The target is an acyl carrier protein from Actinomycetes.

Target sequence: MNDSISARVRAIVGRLAKVDREIGGDDRLIEDLGLSSMALVELSVALESEFDLQPVGGDEAPADLATVADLEKLIAAAQSSATPAI

Starting nanobody (both chains numbered sequentially, without an antibody scheme): QVQLQESGGGLEQPGGSLRLSCATSGVVSSIRLVGWYRQAPGKQRELVATFFRVGFANYADFVEGRFTISRDNAKNTVYLQMNGLRPEDTAVYYCHAIEYDSRTGEITEYWGQGTQVTVSS

Folding the sequences together gives this model.
Amino acid sequence: MNDSISARVRAIVGRLAKVDREIGGDDRLIEDLGLSSMALVELSVALESEFDLQPVGGDEAPADLATVADLEKLIAAAQSSATPAI
Amino acid sequence: QVQLQESGGGLEQPGGSLRLSCATSGVVSSIRLVGWYRQAPGKQRELVATFFRVGFANYADFVEGRFTISRDNAKNTVYLQMNGLRPEDTAVYYCHAIEYDSRTGEITEYWGQGTQVTVSS
């Protein structure tokens, strides 16, 4: 995992989760970090802003996100696909 | 103003399938999230799934891989494909959307009227 993506994601998650410890990749967003439905909404808004994420088109099923590491992988993939492959 | 209209609910047998639809209308360009919540009689409304406009989703643990959220941008419609239905899935299912105004920072929530899903026991 790219360390700068991981550090930025975990800073955002940490602000919303309000846990008194370090955020790990295996932490589950709801069950371990206690993020409420509203906090998950706020998380998505913050991530879109931080990483300049673009809306997707079409009927594709999105990635299932349970953990912080899942979230980091998705963002890393989105950042890679913003650069056209030659 | 955004309006949400759910459809696709109904009566099913255990193990059956339903596909819920949530059509959005009005000014939809500011919508950041669309999701599904459900409320069974006597229980609090609970998150089922959310779709982030950038192509990822979160599901409640009770979904256990049985439901899939997706979006058709041409129709401004979000779907919840529900497979492996159980009696415990019986509830009113509500579409939910979050608008973010980038000029003011204002967050606005929208709710549909709900669609009933009933799974016989």

All structures and changes in binding described here are computational predictions, not measurements.

The first variant combined Leu33Phe in the nanobody's CDR1 with Phe52Met and Phe56Tyr in CDR2. Leu33 had rested on target Val41, Phe52 on Ser44, and Phe56 among Leu53, Leu65, Leu71 and Leu74. Predicted affinity was essentially unchanged, and the starting design remained the parent sequence. Phe33 added target Ser37, Met52 shifted to Leu40 and Val41, and Tyr56 gave up Leu53, so the edits seemed to trade contacts of similar worth.

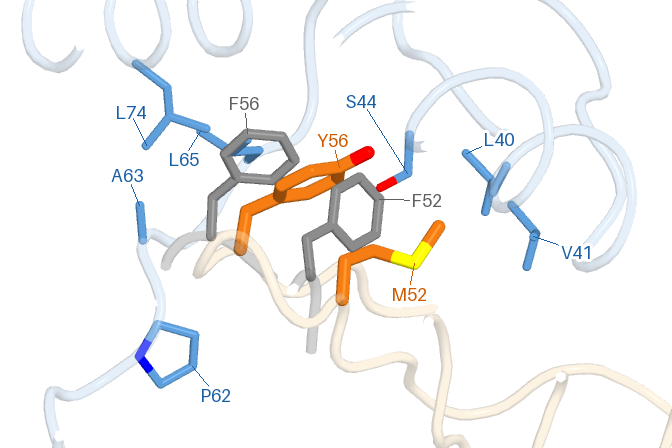
Phe56Tyr and Phe52Met near target Leu40, Val41, Leu65 and Leu74, with old side chains gray, new ones orange and target residues blue. Dashes in these pictures mark polar contacts in a single prediction; the text follows the consensus of the predictions, so the two can differ.

Leu33Ile changed only the residue lying against target Val41. Computed binding held level, and the edit was not kept. Ile33 touched both Leu40 and Val41 on that target helix, while the nanobody's Tyr37 slipped off target Ser37. Either aliphatic isomer apparently suited this nonpolar patch.

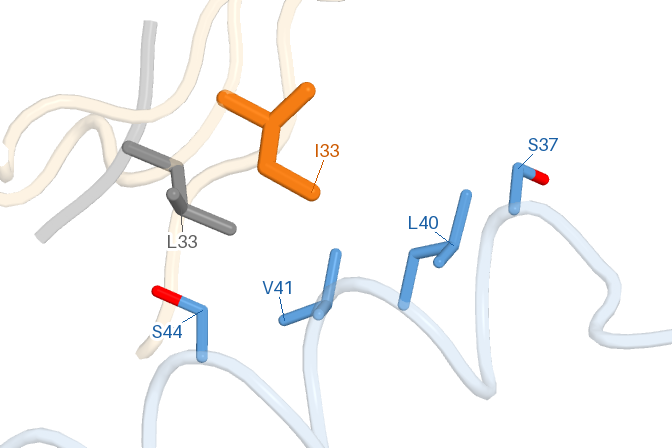
Leu33Ile beside target Ser37, Leu40, Val41 and Ser44.

Arg32Pro removed a CDR1 side chain that lay over target Val45 and formed a salt bridge with Glu48. The calculation was indifferent, so the parent sequence stood. Pro32 made no lasting contact, but framework Asn73 gained hydrogen bonds to the target backbone at Gly57 and Gly58, which may have offset the loss.

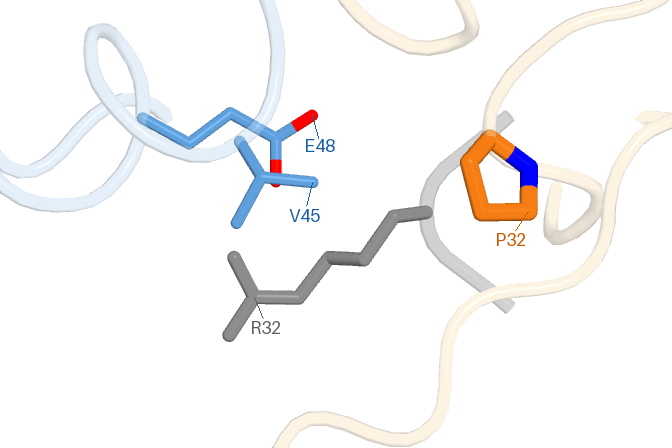
Arg32Pro with target Val45 and Glu48.

Ala57Ile enlarged a CDR2 residue that touched target Pro62 and paired, backbone to backbone, with Ala63 and Leu65 in a target strand. Predicted binding barely moved, and alanine stayed. Ile57 kept Pro62 and the bond to Leu65 but lost the one to Ala63. Extra hydrophobic bulk seemed to offer little here.

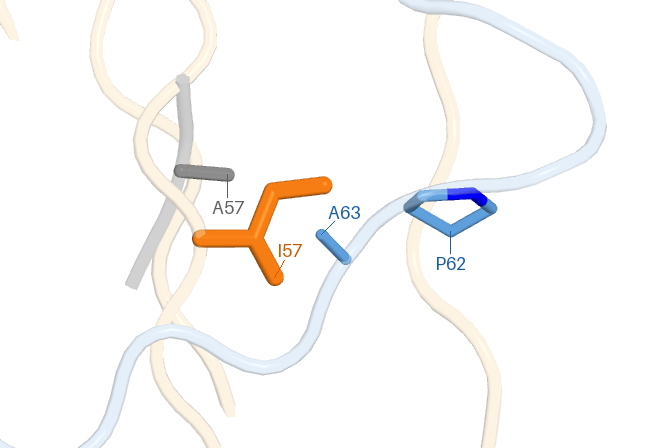
Ala57Ile next to target Pro62 and Ala63.

Leu33Ile returned with Arg53Leu. Leu33 had contacted target Val41, while Arg53, in CDR2, had a salt bridge to Glu48, a contact with Pro55 and a backbone hydrogen bond to Val56. The pair was disfavored by the calculation and dropped. The complex could not be modelled reliably, leaving the new contacts unknown. Since Leu33Ile alone had been neutral, suspicion fell on losing the arginine.

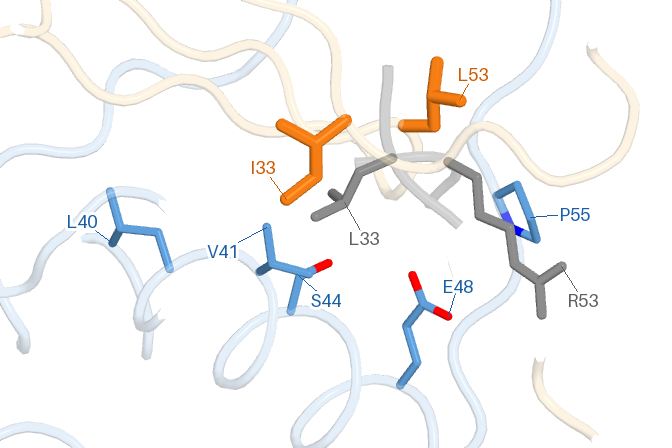
Arg53Leu and Leu33Ile with target Leu40, Val41, Glu48 and Pro55.

Val54Gly and Asn58Ile came together in CDR2. Val54 had sat against target Glu48, Leu53 and Gln54, and Asn58 against Ile30. Predicted affinity was higher, and this variant became the parent sequence. Ile58 reached target Ile30, Leu40 and Leu65, whereas Gly54 only grazed Val56 and Gly58. The nanobody's Arg32 gained a hydrogen bond to target Ser44, although its Arg53 let go of Glu48, Pro55 and Val56. Replacing an amide with hydrocarbon in a nonpolar cluster plausibly helped, but neither edit was tested alone.

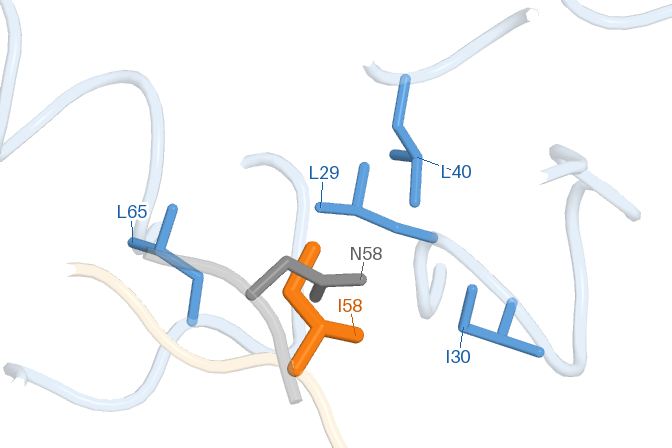
Asn58Ile among target Leu29, Ile30, Leu40 and Leu65.

Ala57Arg put a positive charge on the residue that touched target Pro62 and hydrogen-bonded to the backbone of Ala63 and Leu65. Computed binding went up, and the edit was carried forward. Arg57 preserved those interactions and added a salt bridge to target Asp64. Where isoleucine had offered only bulk, arginine complemented the strand's acidic side chain, the likely source of the gain.

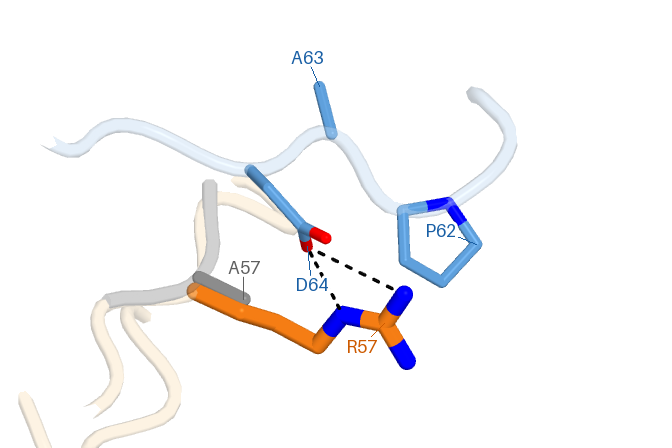
Ala57Arg alongside target Pro62, Ala63 and Asp64.

Arg57Asp reversed the charge of the residue paired with target Asp64 and the surrounding strand. The variant was predicted to bind far more weakly, so arginine remained. Asp57 placed one carboxylate near another and lost both Pro62 and the backbone bond to Ala63. Nearby, the nanobody's Gly55 lost its own bond to target Ala63, and Ile58 left Leu65. Repulsion probably loosened the whole strand pairing.

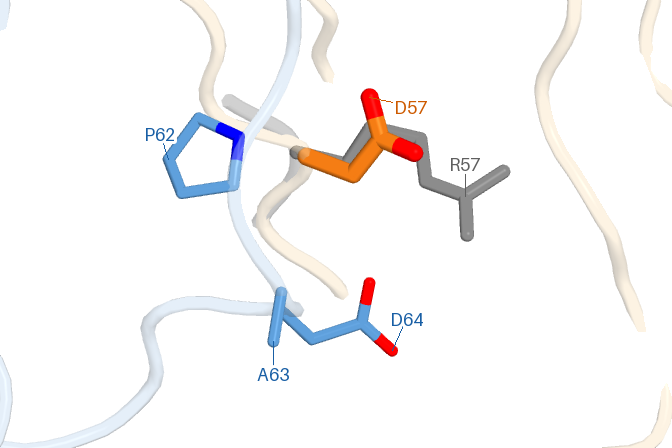
Arg57Asp with target Pro62, Ala63 and Asp64.

Gly54Trp, Gly55Glu and Tyr59Val all fell in CDR2. Gly54 had brushed target Val56 and Gly57, Gly55 had a backbone bond to Ala63, and Tyr59 lightly touched Ile30, Glu31 and Asp64. Predicted binding was weaker, and none was kept. Trp54 found no stable partner, Glu55 retained the backbone bond, and Val59 just reached target Glu31. Losing flexible glycines or adding acid near an acidic target loop could have been costly, though the contacts did not settle it.

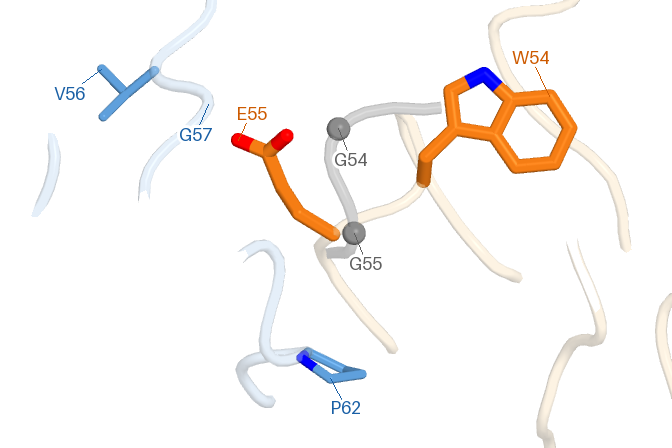
Gly55Glu and Gly54Trp near target Val56, Gly57 and Pro62.

The next variant carried Phe51Leu and Tyr59Ile in CDR2 and Tyr100Phe in CDR3. Phe51 had leaned on target Pro62, Tyr59 had skimmed Ile30, Glu31 and Asp64, and Tyr100 had covered Val45. Computed binding was about the same, leaving the parent sequence in place. Leu51 lost its contact, Ile59 stayed marginal, and Phe100 still covered target Val45. Neither the ring at 51 nor the hydroxyl at 100 appeared essential.

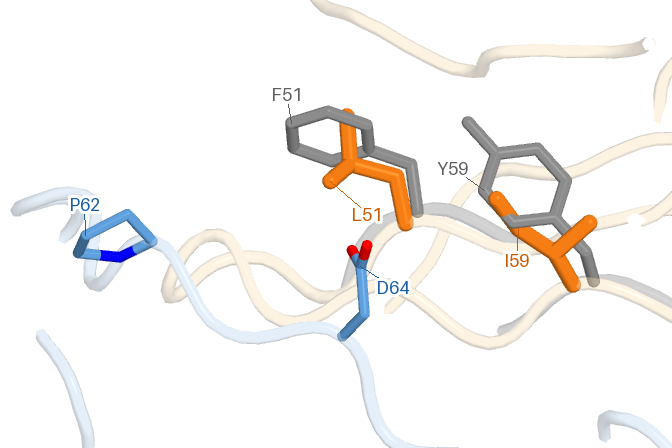
Tyr59Ile and Phe51Leu with target Pro62 and Asp64.

Ser30Arg, Gly55Ser and Ile107Ala changed CDR1, CDR2 and CDR3, respectively. Ser30 had no consistent contact, Gly55 bonded to the backbone of target Ala63, and Ile107 lay on Met38 and Glu42. The calculation favored this variant, and all three edits entered the parent sequence. Arg30 also lacked a partner, Ser55 sat loosely along target Glu60 to Ala63, and Ala107 kept only Met38. The unedited Phe52, however, left target Val41 and settled against Leu43, Ser44 and Leu65. That repacking may explain the gain, which could not be assigned to one edit.

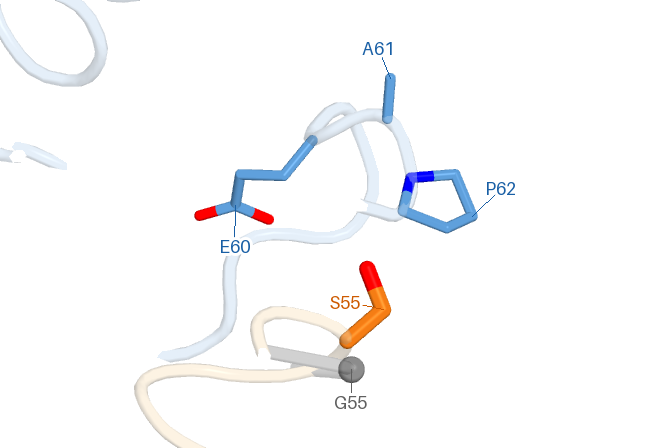
Gly55Ser beside target Glu60, Ala61 and Pro62.

Tyr59His altered a CDR2 ring that now rested on target Asp64. There was no appreciable change in predicted affinity, and tyrosine was retained. His59 hardly reached Asp64, while the nanobody's Ser55 gained a backbone bond to target Ala63. As with the earlier isoleucine, position 59 looked peripheral.

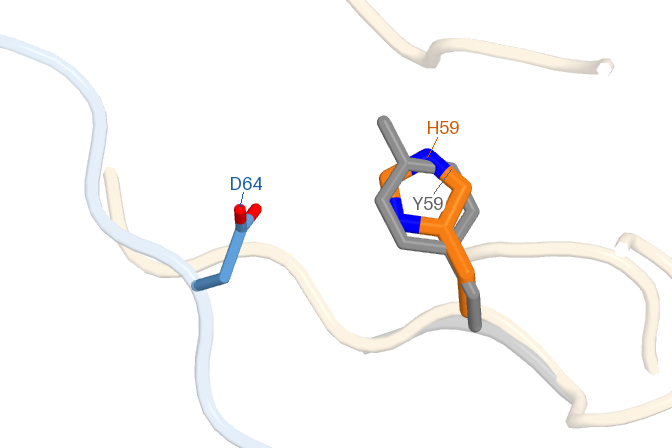
Tyr59His next to target Asp64.

Arg32Ser and Leu33Val in CDR1 were joined by Ile98Phe in CDR3. Arg32 had touched target Val41, hydrogen-bonded to Ser44 and paired with Glu48. Leu33 had covered Ser37, Leu40 and Val41, and Ile98 had covered Ser37, Met38 and Val41. Computed binding went down sharply, and the variant was discarded. Ser32 merely grazed target Val41, Val33 lost Ser37, and Phe98 kept the same partners. Losing Arg32's polar interactions was a plausible cause. Proline had been tolerated there, but before the arginine acquired its bond to Ser44, and the other edits may have contributed.

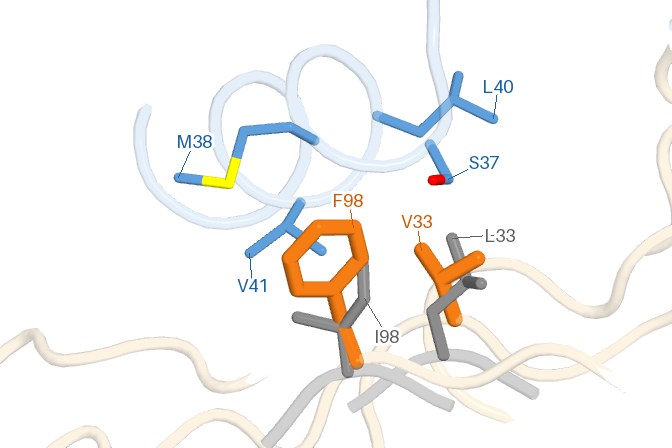
Ile98Phe and Leu33Val against target Ser37, Met38, Leu40 and Val41.

Phe52Val was paired with the reversion Ser55Gly. Phe52 had nestled among target Leu40, Leu43, Ser44, Leu65 and Leu71, while Ser55 lightly touched Glu60 to Ala63. Predicted affinity was lower, so the parent sequence was unchanged. Gly55 bonded to the target's Ala63 backbone, but Val52 scarcely reached Leu40 and Ser44, and the nanobody's Arg53 lost a salt bridge it had regained with target Glu48. Valine was probably too short for the pocket, although the reversion might have shared the cost.

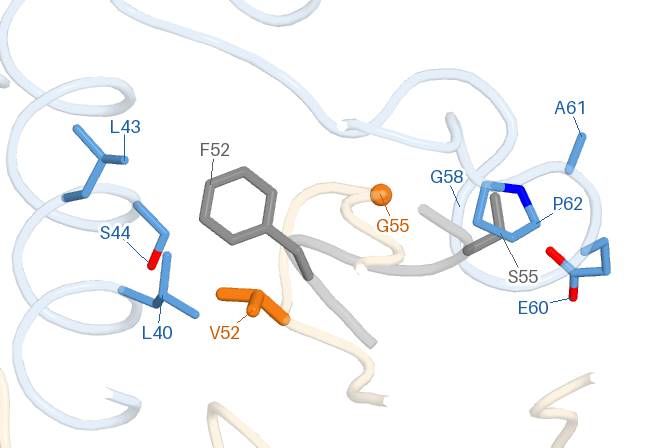
Phe52Val and Ser55Gly with target Leu40, Leu43, Ser44 and Glu60 to Pro62.

Phe56Ile replaced the CDR2 ring lying on target Ala63, Leu65 and Leu74. This variant was predicted to bind more tightly and became the parent sequence. Ile56 kept both leucines, and neighboring Ser55 gained a backbone hydrogen bond to target Ala63, although Phe52 lost target Leu71. Tyrosine had brought no gain in the first variant, and the smaller, branched side chain may have let the loop sit better against the strand.

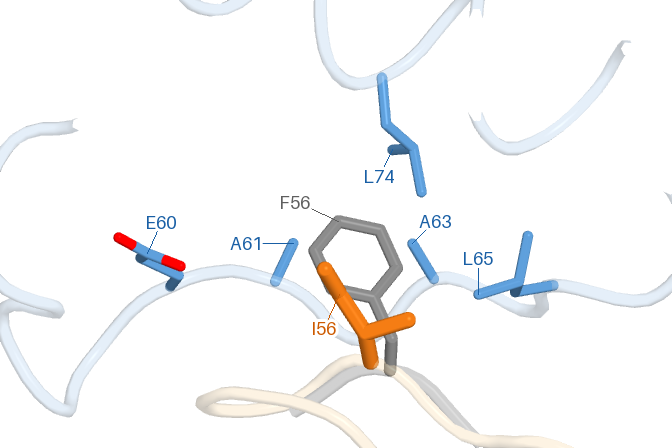
Phe56Ile near target Ala63, Leu65 and Leu74.

Leu33Phe, Gly54Asn and Tyr100His followed. Leu33 had contacted target Ser37, Leu40 and Val41, Gly54 had brushed Val56, and Tyr100 had spanned Val41 and Val45. The combination was disfavored by the calculation and set aside. Phe33 lost target Ser37, Asn54 touched Val56 and made a backbone hydrogen bond to Glu60, and His100 kept both valines. The contacts gave no clear explanation, though histidine's more polar ring may have suited the valines less well.

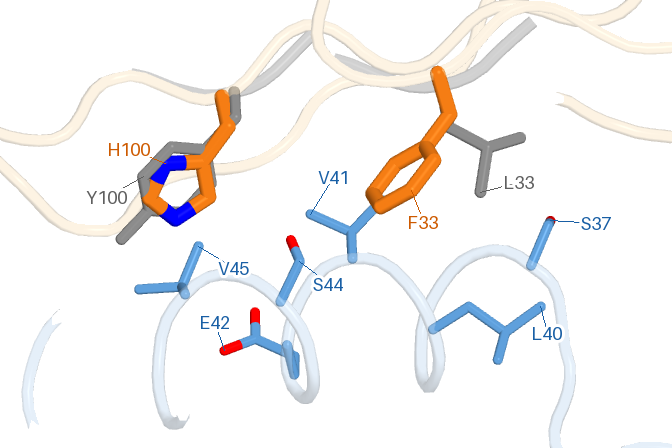
Leu33Phe and Tyr100His along target Ser37, Leu40, Val41 and Val45.

Arg32Tyr and Gly54Leu replaced the arginine engaging target Val41, Ser44 and Glu48 and the glycine near Val56. Predicted binding was much weaker, and neither edit was kept. Tyr32 lay on target Val41 and Val45 without the polar interactions, and Leu54 pressed against Glu48. The nanobody's Phe52 also lost target Leu43 and Leu65, and its Leu33 lost Leu40. Swapping a carboxylate's charged partner for a nonpolar neighbor, along with the disturbed packing, could account for the drop.

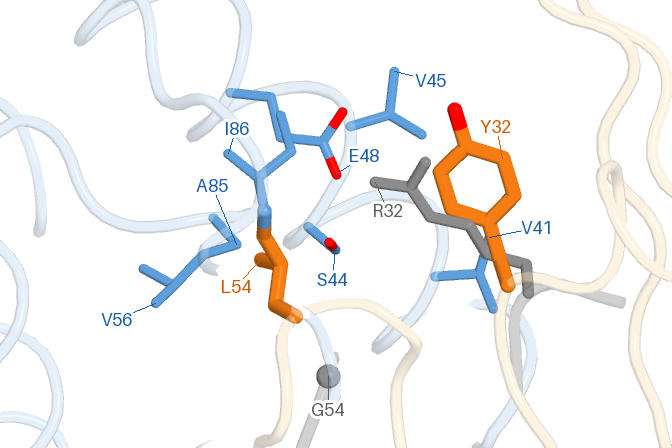
Arg32Tyr and Gly54Leu with target Val41, Ser44, Val45, Glu48 and Val56.

Ala107Met lengthened the CDR3 residue touching target Met38. Computed binding stayed much as it was, and alanine remained. Met107 extended to target Val41 and Glu42, but the added contact apparently counted for little, perhaps because ordering a flexible side chain has its own cost.

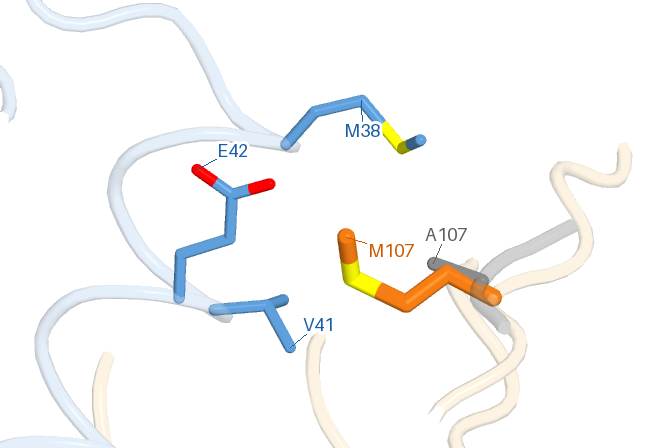
Ala107Met by target Met38, Val41 and Glu42.

Phe52Trp enlarged the ring set among target Leu40, Leu43, Ser44 and Leu65. Predicted affinity was comparable, and phenylalanine stayed. Trp52 also reached target Leu47 and Leu71 and hydrogen-bonded to the Leu40 backbone. The pocket accepted the larger ring, but the contacts did not explain why nothing was gained.

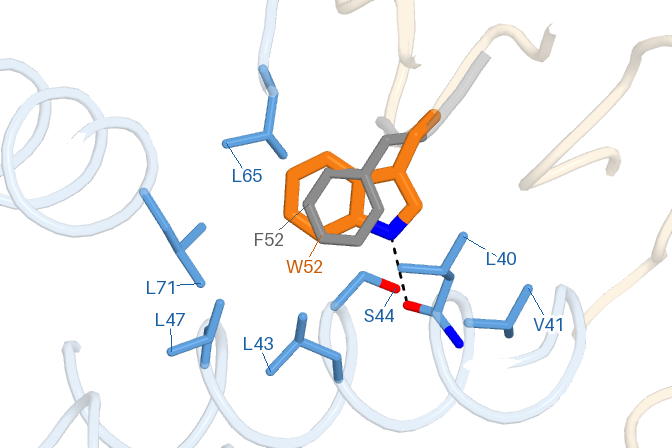
Phe52Trp among target Leu40, Leu43, Ser44, Leu47, Leu65 and Leu71.

The best design was therefore the Phe56Ile variant, which also carried Ser30Arg, Val54Gly, Gly55Ser, Ala57Arg, Asn58Ile and Ile107Ala. Its interface was modelled with confidence, and its predicted binding was far stronger than that of the starting nanobody.

Final sequence: QVQLQESGGGLEQPGGSLRLSCATSGVVSRIRLVGWYRQAPGKQRELVATFFRGSIRIYADFVEGRFTISRDNAKNTVYLQMNGLRPEDTAVYYCHAIEYDSRTGEATEYWGQGTQVTVSS

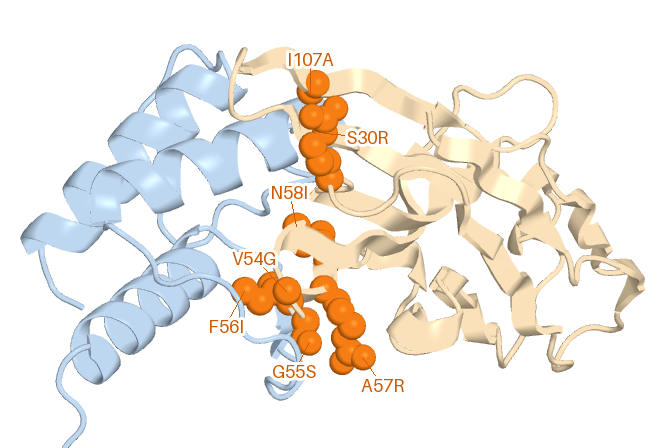
The whole final complex, with the target pale blue, the nanobody pale orange and side chains that differ from the start as orange spheres.

Overall, the predictions favored a CDR2 that covered the target's hydrophobic patch while pairing with its Ala63 to Leu65 strand. That meant a large nonpolar side chain at nanobody position 52 against target Leu40, Leu43 and Leu65, isoleucine at 56 against Leu65 and Leu74, and isoleucine at 58 against Ile30, Leu40 and Leu65. Nanobody positions 55 and 57 supplied the backbone hydrogen bonds, and its Leu33, Ile98 and Tyr100 covered the target helix from Ser37 to Val45.

Around this core, the calculation preferred positive charge facing the target's acids, most clearly Arg57 opposite Asp64 and, less certainly, Arg32 and Arg53 opposite Glu48. The clearest thing to avoid was an acid at nanobody position 57. Variants that shortened position 52, replaced Gly54, or removed Arg32 once it had engaged target Ser44 were also disfavored, though always alongside other edits. Position 59 appeared permissive, and extra bulk at 52 or 107 added contacts without improving predicted affinity.